A binder for this site on the FKBP-type PPIase domain of Lactobacillus helveticus trigger factor faced a mixed chemical problem. Aromatic and aliphatic side chains lay among glycine-containing loops, where backbone groups and charged residues had to be accommodated alongside nonpolar surface.

Target sequence: GDTVTIDYKGTIDGKEFEGGSAENYSLELGSGAFIPGFEDQLIGHEAGDDVDVVVTFPKDYGAKDLAGKEAHFATKIHEVKSKQLP

Starting 94-residue minibinder: SEEEVKEEARERIEVIYEQMKEFMRKGRIGRGVTKEDIEEIIEVMRKLVKNPSSERLHRRLRELIKKLKHKPIPYAKILLFALKEIARELRALQ

Here is the predicted structure of the unmutated complex.
Amino acid sequence: GDTVTIDYKGTIDGKEFEGGSAENYSLELGSGAFIPGFEDQLIGHEAGDDVDVVVTFPKDYGAKDLAGKEAHFATKIHEVKSKQLP
Amino acid sequence: SEEEVKEEARERIEVIYEQMKEFMRKGRIGRGVTKEDIEEIIEVMRKLVKNPSSERLHRRLRELIKKLKHKPIPYAKILLFALKEIARELRALQ
Repeated sequence: GDTVTIDYKGTIDGKEFEGGSAENYSLELGSGAFIPGFEDQLIGHEAGDDVDVVVTFPKDYGAKDLAGKEAHFATKIHEVKSKQLP
Repeated sequence: SEEEVKEEARERIEVIYEQMKEFMRKGRIGRGVTKEDIEEIIEVMRKLVKNPSSERLHRRLRELIKKLKHKPIPYAKILLFALKEIARELRALQ
């Protein structure tokens, strides 16, 4: 899939949590690198878009403080690149 | 109580380990992250439950996690931070 370069900042109840934020992260859509439902919300967006990605951590997620909680990821899309296959 | 903290820590460690194994099995834990990397971290965590104030074990944990840097995918990296928090809770028992 396409590769997007994004900033994201995740919060739960308005509070940031460790590992929930990054700048200029390169994400290949369809790779499965993010919380289920995260990548799907970026499909169809363009460079320059700001997207509020809303996901809920699974109730059985190993980080107890996050399990079952709704997180908001303020996401900015900087680039969308298609890879040319040989 | 101290015993309750240790028991919860042990349970949390094993849940995290099972979830990391599932990510590894599906090829979704991060390029360059090996099963051995994760197993060493979990082994140190299990020893910390038994010896919460061991400076040697806390130093080893920091070294192992630092070695991974940004290699784990974001979803797995949050679990590594959760292990660090458990270690801090165990250290605070002393």

All structures and changes in binding were computed, not measured. Initially, the binder's helix 4 lay across target Tyr25, Phe34, Phe57 and Tyr61, while its helix 1 met the target loop around Gly62. Each variant was made from, and compared with, the running best. Swaps always refer to binder positions.

## Variant 1: F81Y

Binder Phe81, on helix 4, rested against target Glu18 and Gly19. Given F81Y, the binder was predicted to bind about as well as before. Tyrosine kept both partners, suggesting that the hydroxyl added little to the ring.

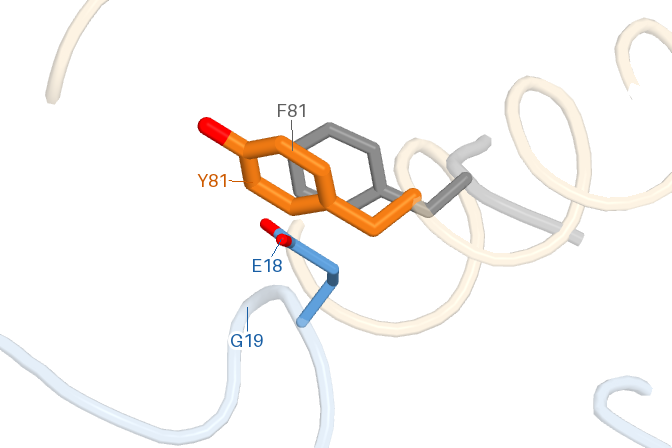
F81Y beside target Glu18 and Gly19, with the old side chain gray, the new one orange and target residues blue. The close-ups each come from a single predicted structure, whose polar contacts are dashed; a bond that most other predictions lack is treated as absent in the text.

## Variant 2: I16Y

Binder Ile16, on helix 1, packed against target Gly62. With I16Y in the sequence, predicted affinity was lower. No reliable placement emerged, although a large ring may have fitted poorly so near the target backbone.

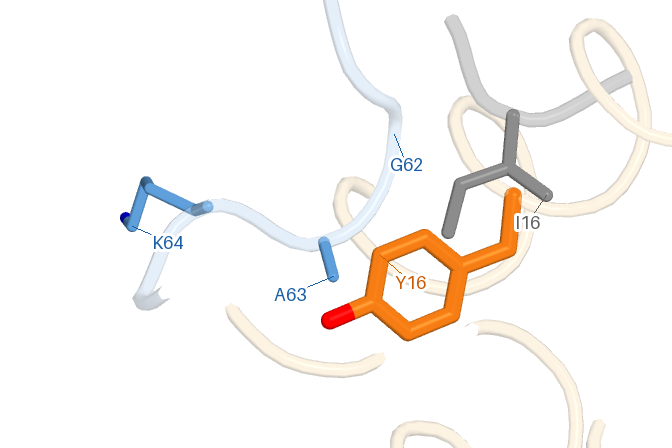
I16Y near target Gly62, Ala63 and Lys64.

## Variant 3: E85D

Binder Glu85, on helix 4, had no consistent target partner. Swapped into the running best, E85D did not appreciably alter modelled binding. Aspartate lay near the similarly charged target Glu18, apparently at little cost.

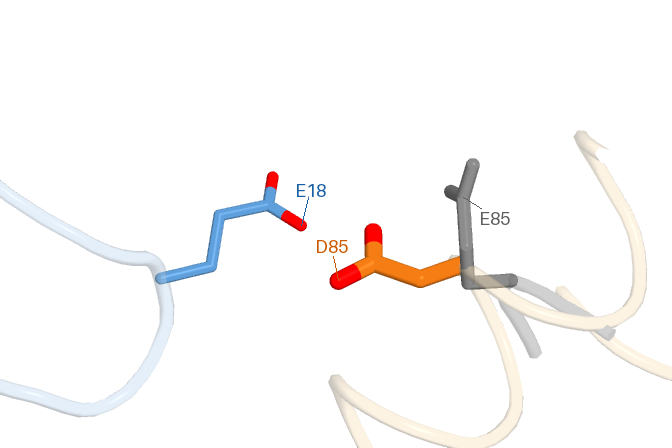
E85D beside target Glu18.

## Variant 4: R28P+Y75W+A82S

In the binder, loop residue Arg28 grazed target Gly32. On helix 4, Tyr75 contacted target Ile35, Pro36, Phe57, Pro58 and Tyr61, and Ala82 met target Ala63. Together the swaps were neutral for predicted binding. Pro28 found no stable partner, Ser82 retained Ala63, and Trp75 covered target Phe34, Ile35, Pro36 and Tyr61. Its backbone kept a hydrogen bond to Tyr61 and added one to target Ala33, so gains and losses may have balanced.

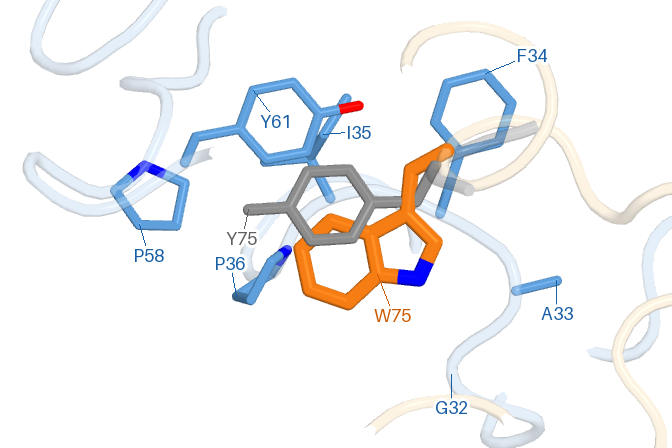
Y75W among target Ala33, Phe34, Ile35, Pro36 and Tyr61.

## Variant 5: Y75E

This swap put an acid where binder Tyr75 met the nonpolar patch around target Ile35 and Phe57. Computed binding stayed about level. Glu75 retained only the Ile35 packing and the hydrogen bond from its backbone to target Tyr61, while binder Arg88 gained a salt bridge to target Glu18. Either the ring mattered less than its contacts implied, or gains elsewhere compensated.

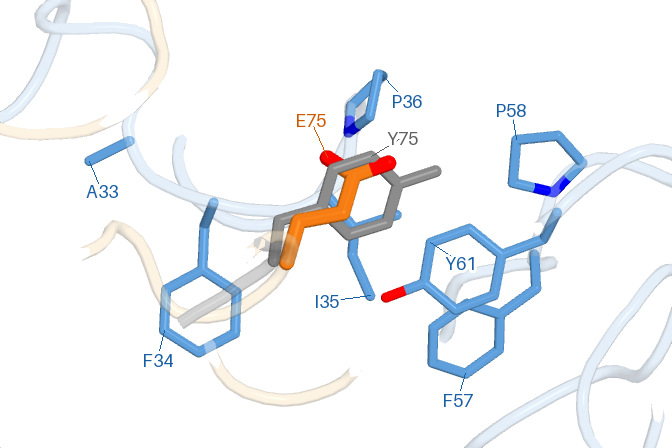
Y75E near target Ile35, Pro36, Phe57 and Tyr61.

## Variant 6: I73F

Binder Ile73, in the loop before helix 4, touched target Ala33. Given I73F, the binder was expected to bind better, and this became the running best. Phenylalanine still met Ala33, and binder Arg28 settled against target Gly32. The broad ring may have covered this small-residue loop more effectively.

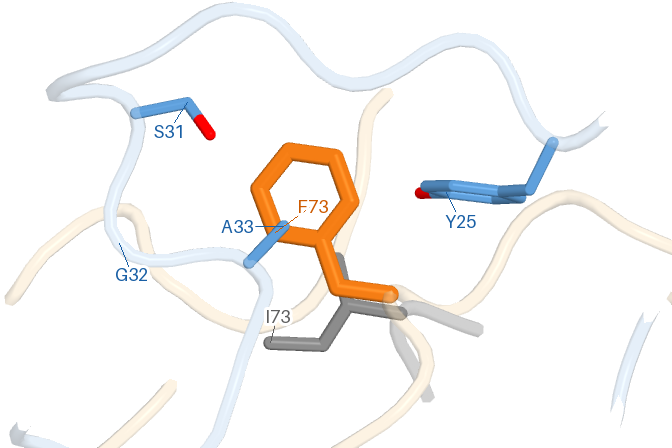
I73F near target Tyr25, Ser31, Gly32 and Ala33.

## Variant 7: P74M+L79M

On binder helix 4, Pro74 contacted target Tyr25, Ala33 and Phe34, and Leu79 contacted target Tyr61 and Gly62. With both methionines present, predicted affinity was far lower. The binding geometry was uncertain. Flexible chains may have spoiled a close fit, but neither swap was isolated.

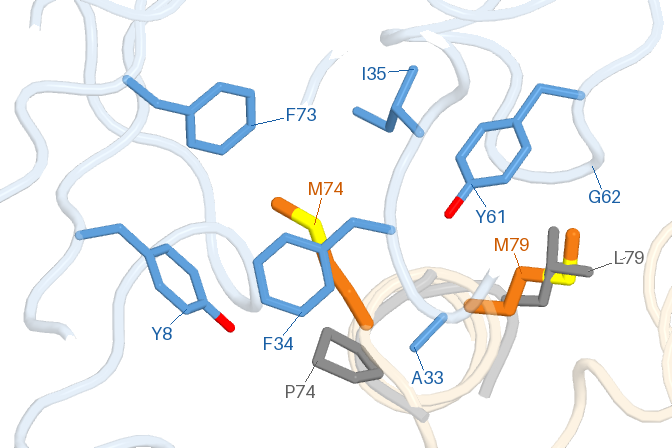
P74M+L79M near target Tyr8, Ala33, Phe34, Tyr61 and Gly62.

## Variant 8: P74K

Binder Pro74 began helix 4, against target Tyr25, Ala33 and Phe34. Introduced alone, P74K greatly impaired modelled binding. No dependable arrangement was found. Compact, rigid proline plausibly suited both the helix start and the aromatic surface better than a long, flexible chain.

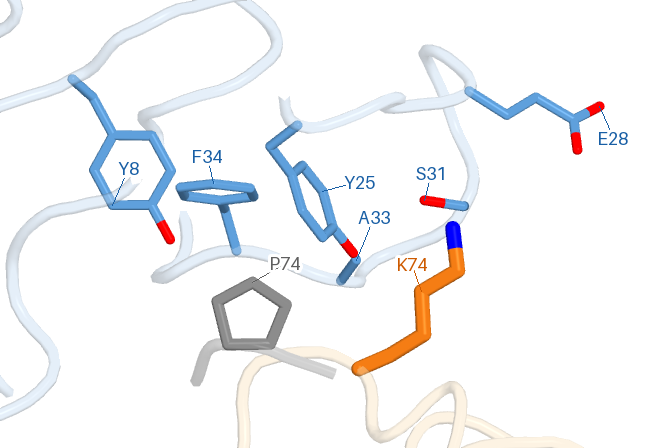
P74K, laid onto the earlier design's pose, near target Tyr8, Tyr25, Ala33 and Phe34.

## Variant 9: Y75L+I78F+F81H

Along binder helix 4, Tyr75 covered the patch around target Ile35, Ile78 met target Gly19, Phe57 and Tyr61, and Phe81 met target Glu18 and Gly19. The combination was unfavorable for predicted binding. Leu75 kept its backbone hydrogen bonds but packed less widely, His81 kept the same partners, and Phe78 additionally reached target Phe17, Ile35, Leu66 and Phe73. Crowding or weaker packing on either side may have outweighed that reach, though no single swap could be blamed.

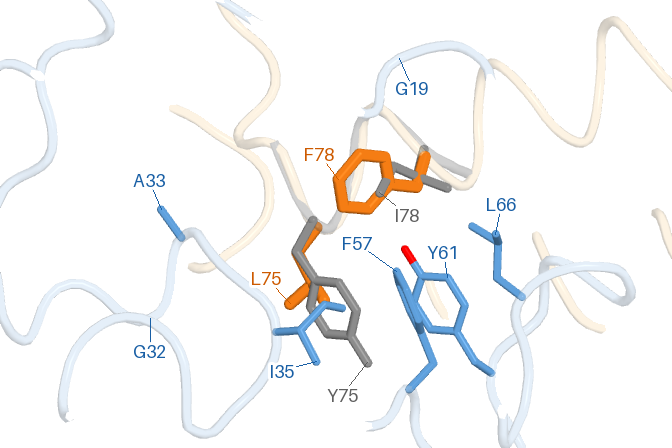
Y75L+I78F among target Gly19, Ile35, Phe57, Tyr61 and Leu66.

## Variant 10: K21R

Binder Lys21, on helix 1, made no lasting target contact. After K21R, computed binding stayed put. Arginine also lacked a partner, as seemed reasonable for a charge-preserving swap outside the interface.

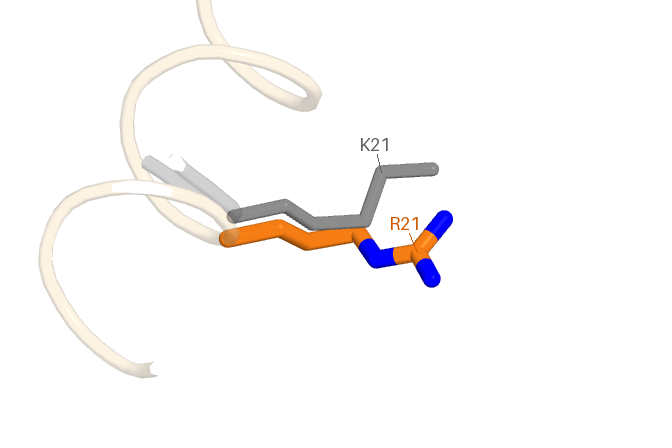
K21R, with no target residue close enough to draw.

## Variant 11: F81S

The ring of binder Phe81 lay over target Glu18 and Gly19. Given F81S, the binder was predicted to bind worse. Serine reached only Glu18, and new contacts elsewhere did not compensate. Since tyrosine had been tolerated, a broad ring over the glycine probably mattered.

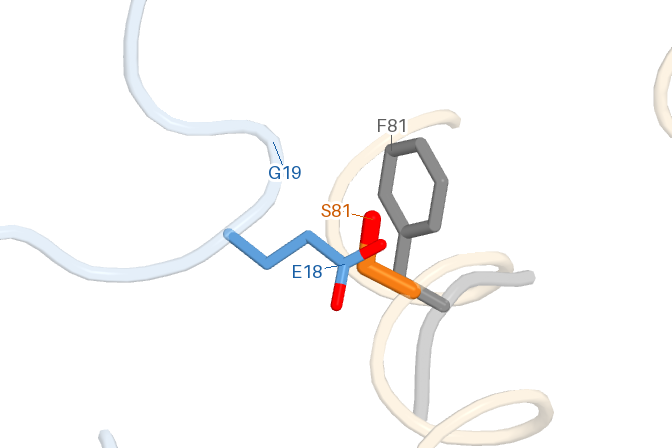
F81S beside target Glu18 and Gly19.

## Variant 12: F73N+A82S

Binder Phe73 touched target Ala33, and binder Ala82 touched target Ala63. With both swaps in place, expected affinity was lower. Both contacts persisted, but binder Tyr75 lost target Phe57. Trading the ring for a polar amide was the likelier cause, because A82S had appeared in a neutral combination.

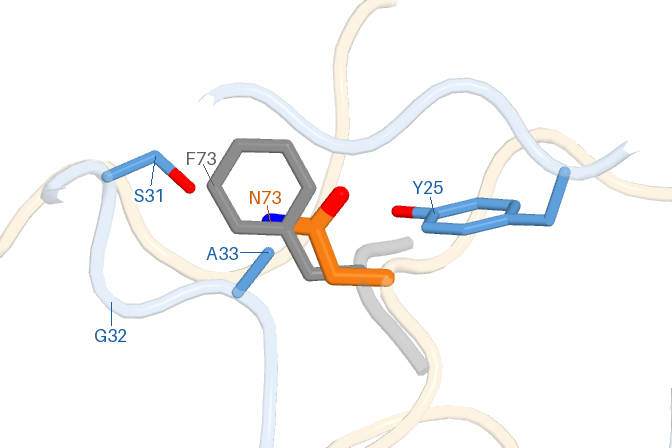
F73N near target Tyr25, Ser31, Gly32 and Ala33.

## Variant 13: R12M+F23S

On binder helix 1, Arg12 lay near the likewise positive target Lys64, and Phe23 brushed target Tyr61. The pair left modelled binding essentially unaltered. Met12 packed against Lys64, Ser23 had no regular partner, and binder Tyr75 lost some packing. Any relief of repulsion may have been small or offset.

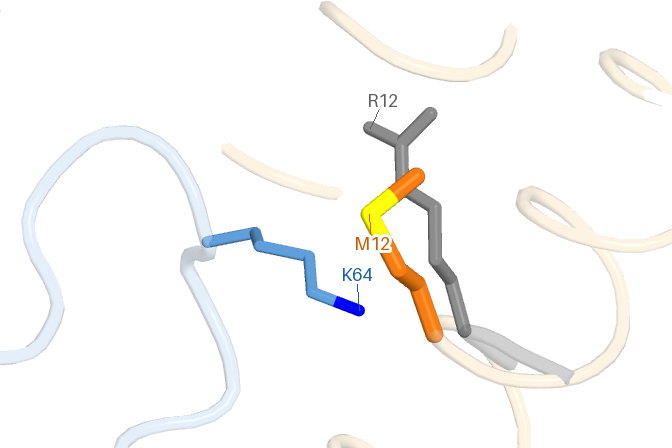
R12M beside target Lys64.

## Variant 14: R12Q+F81Y+K84R

Binder Arg12 faced target Lys64, Phe81 covered target Glu18 and Gly19, and Lys84 on helix 4 formed a salt bridge with Glu18. The combination was favorable for predicted binding and became the running best. Gln12 packed against Lys64 and hydrogen-bonded to the target Gly62 backbone, while Tyr81 and Arg84 preserved existing interactions. Replacing repulsion with a hydrogen bond was a plausible explanation, but the contributions were not separated.

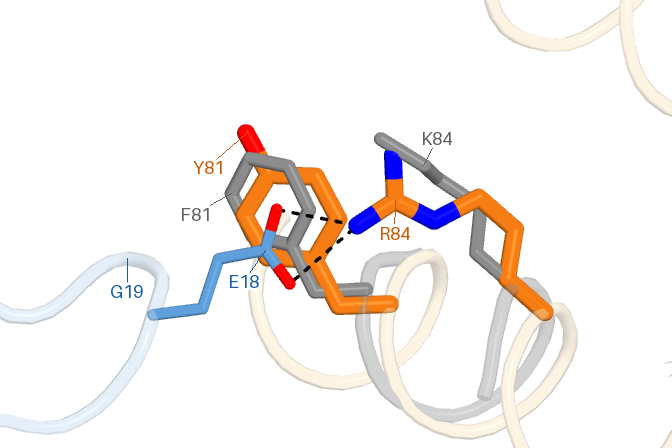
F81Y+K84R beside target Glu18 and Gly19.

## Variant 15: I16R+Y75R+R84D

Binder Ile16 met target Gly62, Tyr75 covered the patch around target Ile35, and Arg84 paired with target Glu18. After these swaps, computed binding fell sharply. The complex could not be modelled reliably. Long cations at packing positions and an acid facing Glu18 were all possible liabilities.

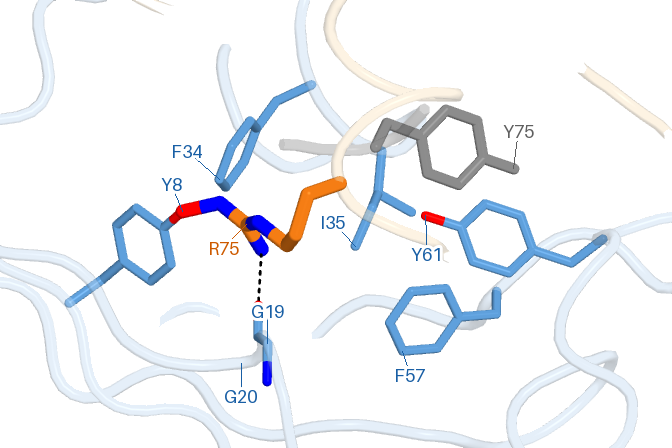
Y75R near target Tyr8, Phe34, Ile35, Phe57 and Tyr61.

## Variant 16: I29L

Binder loop residue Ile29 had no persistent target contact. Given I29L, the binder was expected to bind much as before. Leucine found no partner either, which probably explained the indifference.

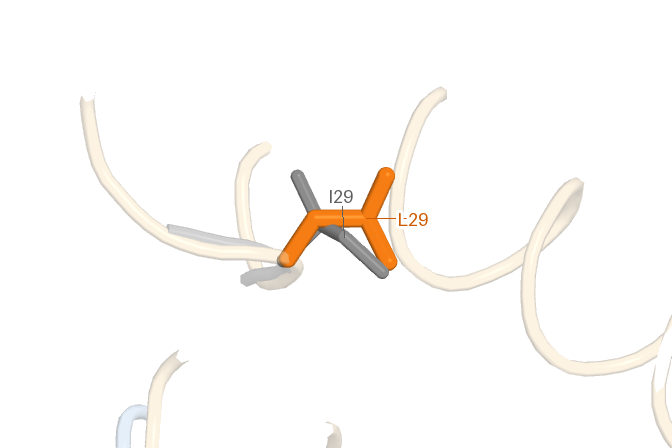
I29L, with no target residue close enough to draw.

## Variant 17: K26E+R88K

Neither binder Lys26, on helix 1, nor Arg88, on helix 4, consistently touched the target. With K26E+R88K in the sequence, predicted affinity was higher, and both swaps were carried forward. Neither new residue engaged the target, although binder Arg28 gained a hydrogen bond to the target Gly32 backbone. Direct contacts did not explain the gain, which may have been indirect.

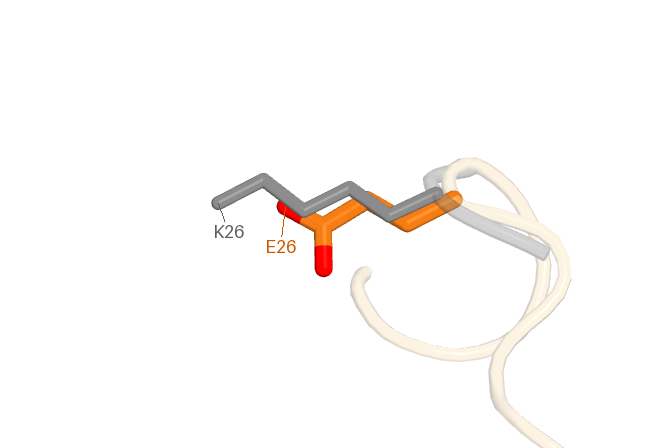
K26E, with no target residue close enough to draw.

## Variant 18: E8L+L79F

Binder Glu8, on helix 1, lacked a stable partner, whereas Leu79 rested on target Tyr61 and Gly62. Swapped into the running best, the pair severely impaired modelled binding. Leu8 remained unengaged, Phe79 kept only Tyr61, and binder Gln12 and Arg28 lost their hydrogen bonds to the target backbone. The bulkier ring may have shifted the binder, although it was not tested alone.

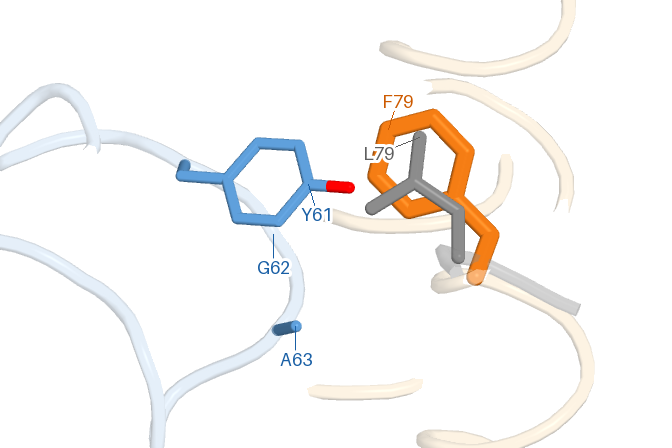
L79F near target Tyr61, Gly62 and Ala63.

## Final design and site preferences

The overall best was variant 17, carrying R12Q+K26E+I73F+F81Y+K84R+R88K. It was predicted to bind far better than the start, with a confidently modelled interface.

Final sequence: SEEEVKEEAREQIEVIYEQMKEFMREGRIGRGVTKEDIEEIIEVMRKLVKNPSSERLHRRLRELIKKLKHKPFPYAKILLYALREIAKELRALQ

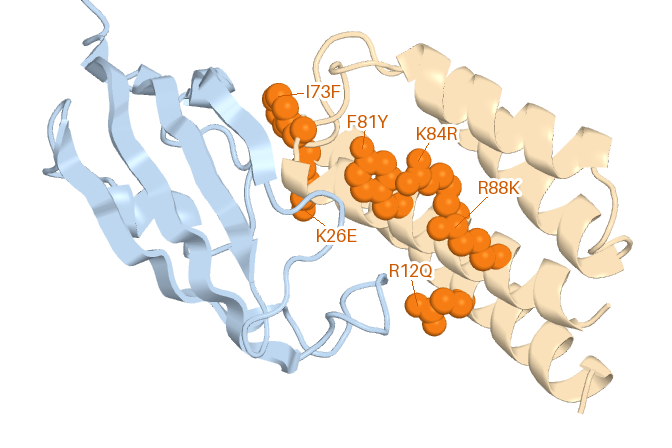
The final complex, with the target pale blue, the binder pale orange and side chains differing from the start as orange spheres.

The predictions favored a binder with a largely nonpolar face along helix 4 and its preceding loop: Phe73 against target Ala33, Pro74 against target Tyr25 and Phe34, and phenylalanine or tyrosine at position 81 over target Glu18 and Gly19. Aliphatic Ile78 and Leu79 were retained against target Tyr61, though their replacements were tested only in combinations. Binder position 75 was more tolerant than its extensive packing suggested, accepting glutamate with its backbone hydrogen bond intact.

Around this face, the favored design used Gln12, Gln19 and Arg28 to hydrogen-bond to the target backbone, Ile16 to cover target Gly62, and a positive residue at position 84 to pair with target Glu18. The predictions argued against long, flexible chains at binder position 74, tyrosine at 16 and serine at 81, and less certainly against a polar residue at 73 or replacement of Leu79.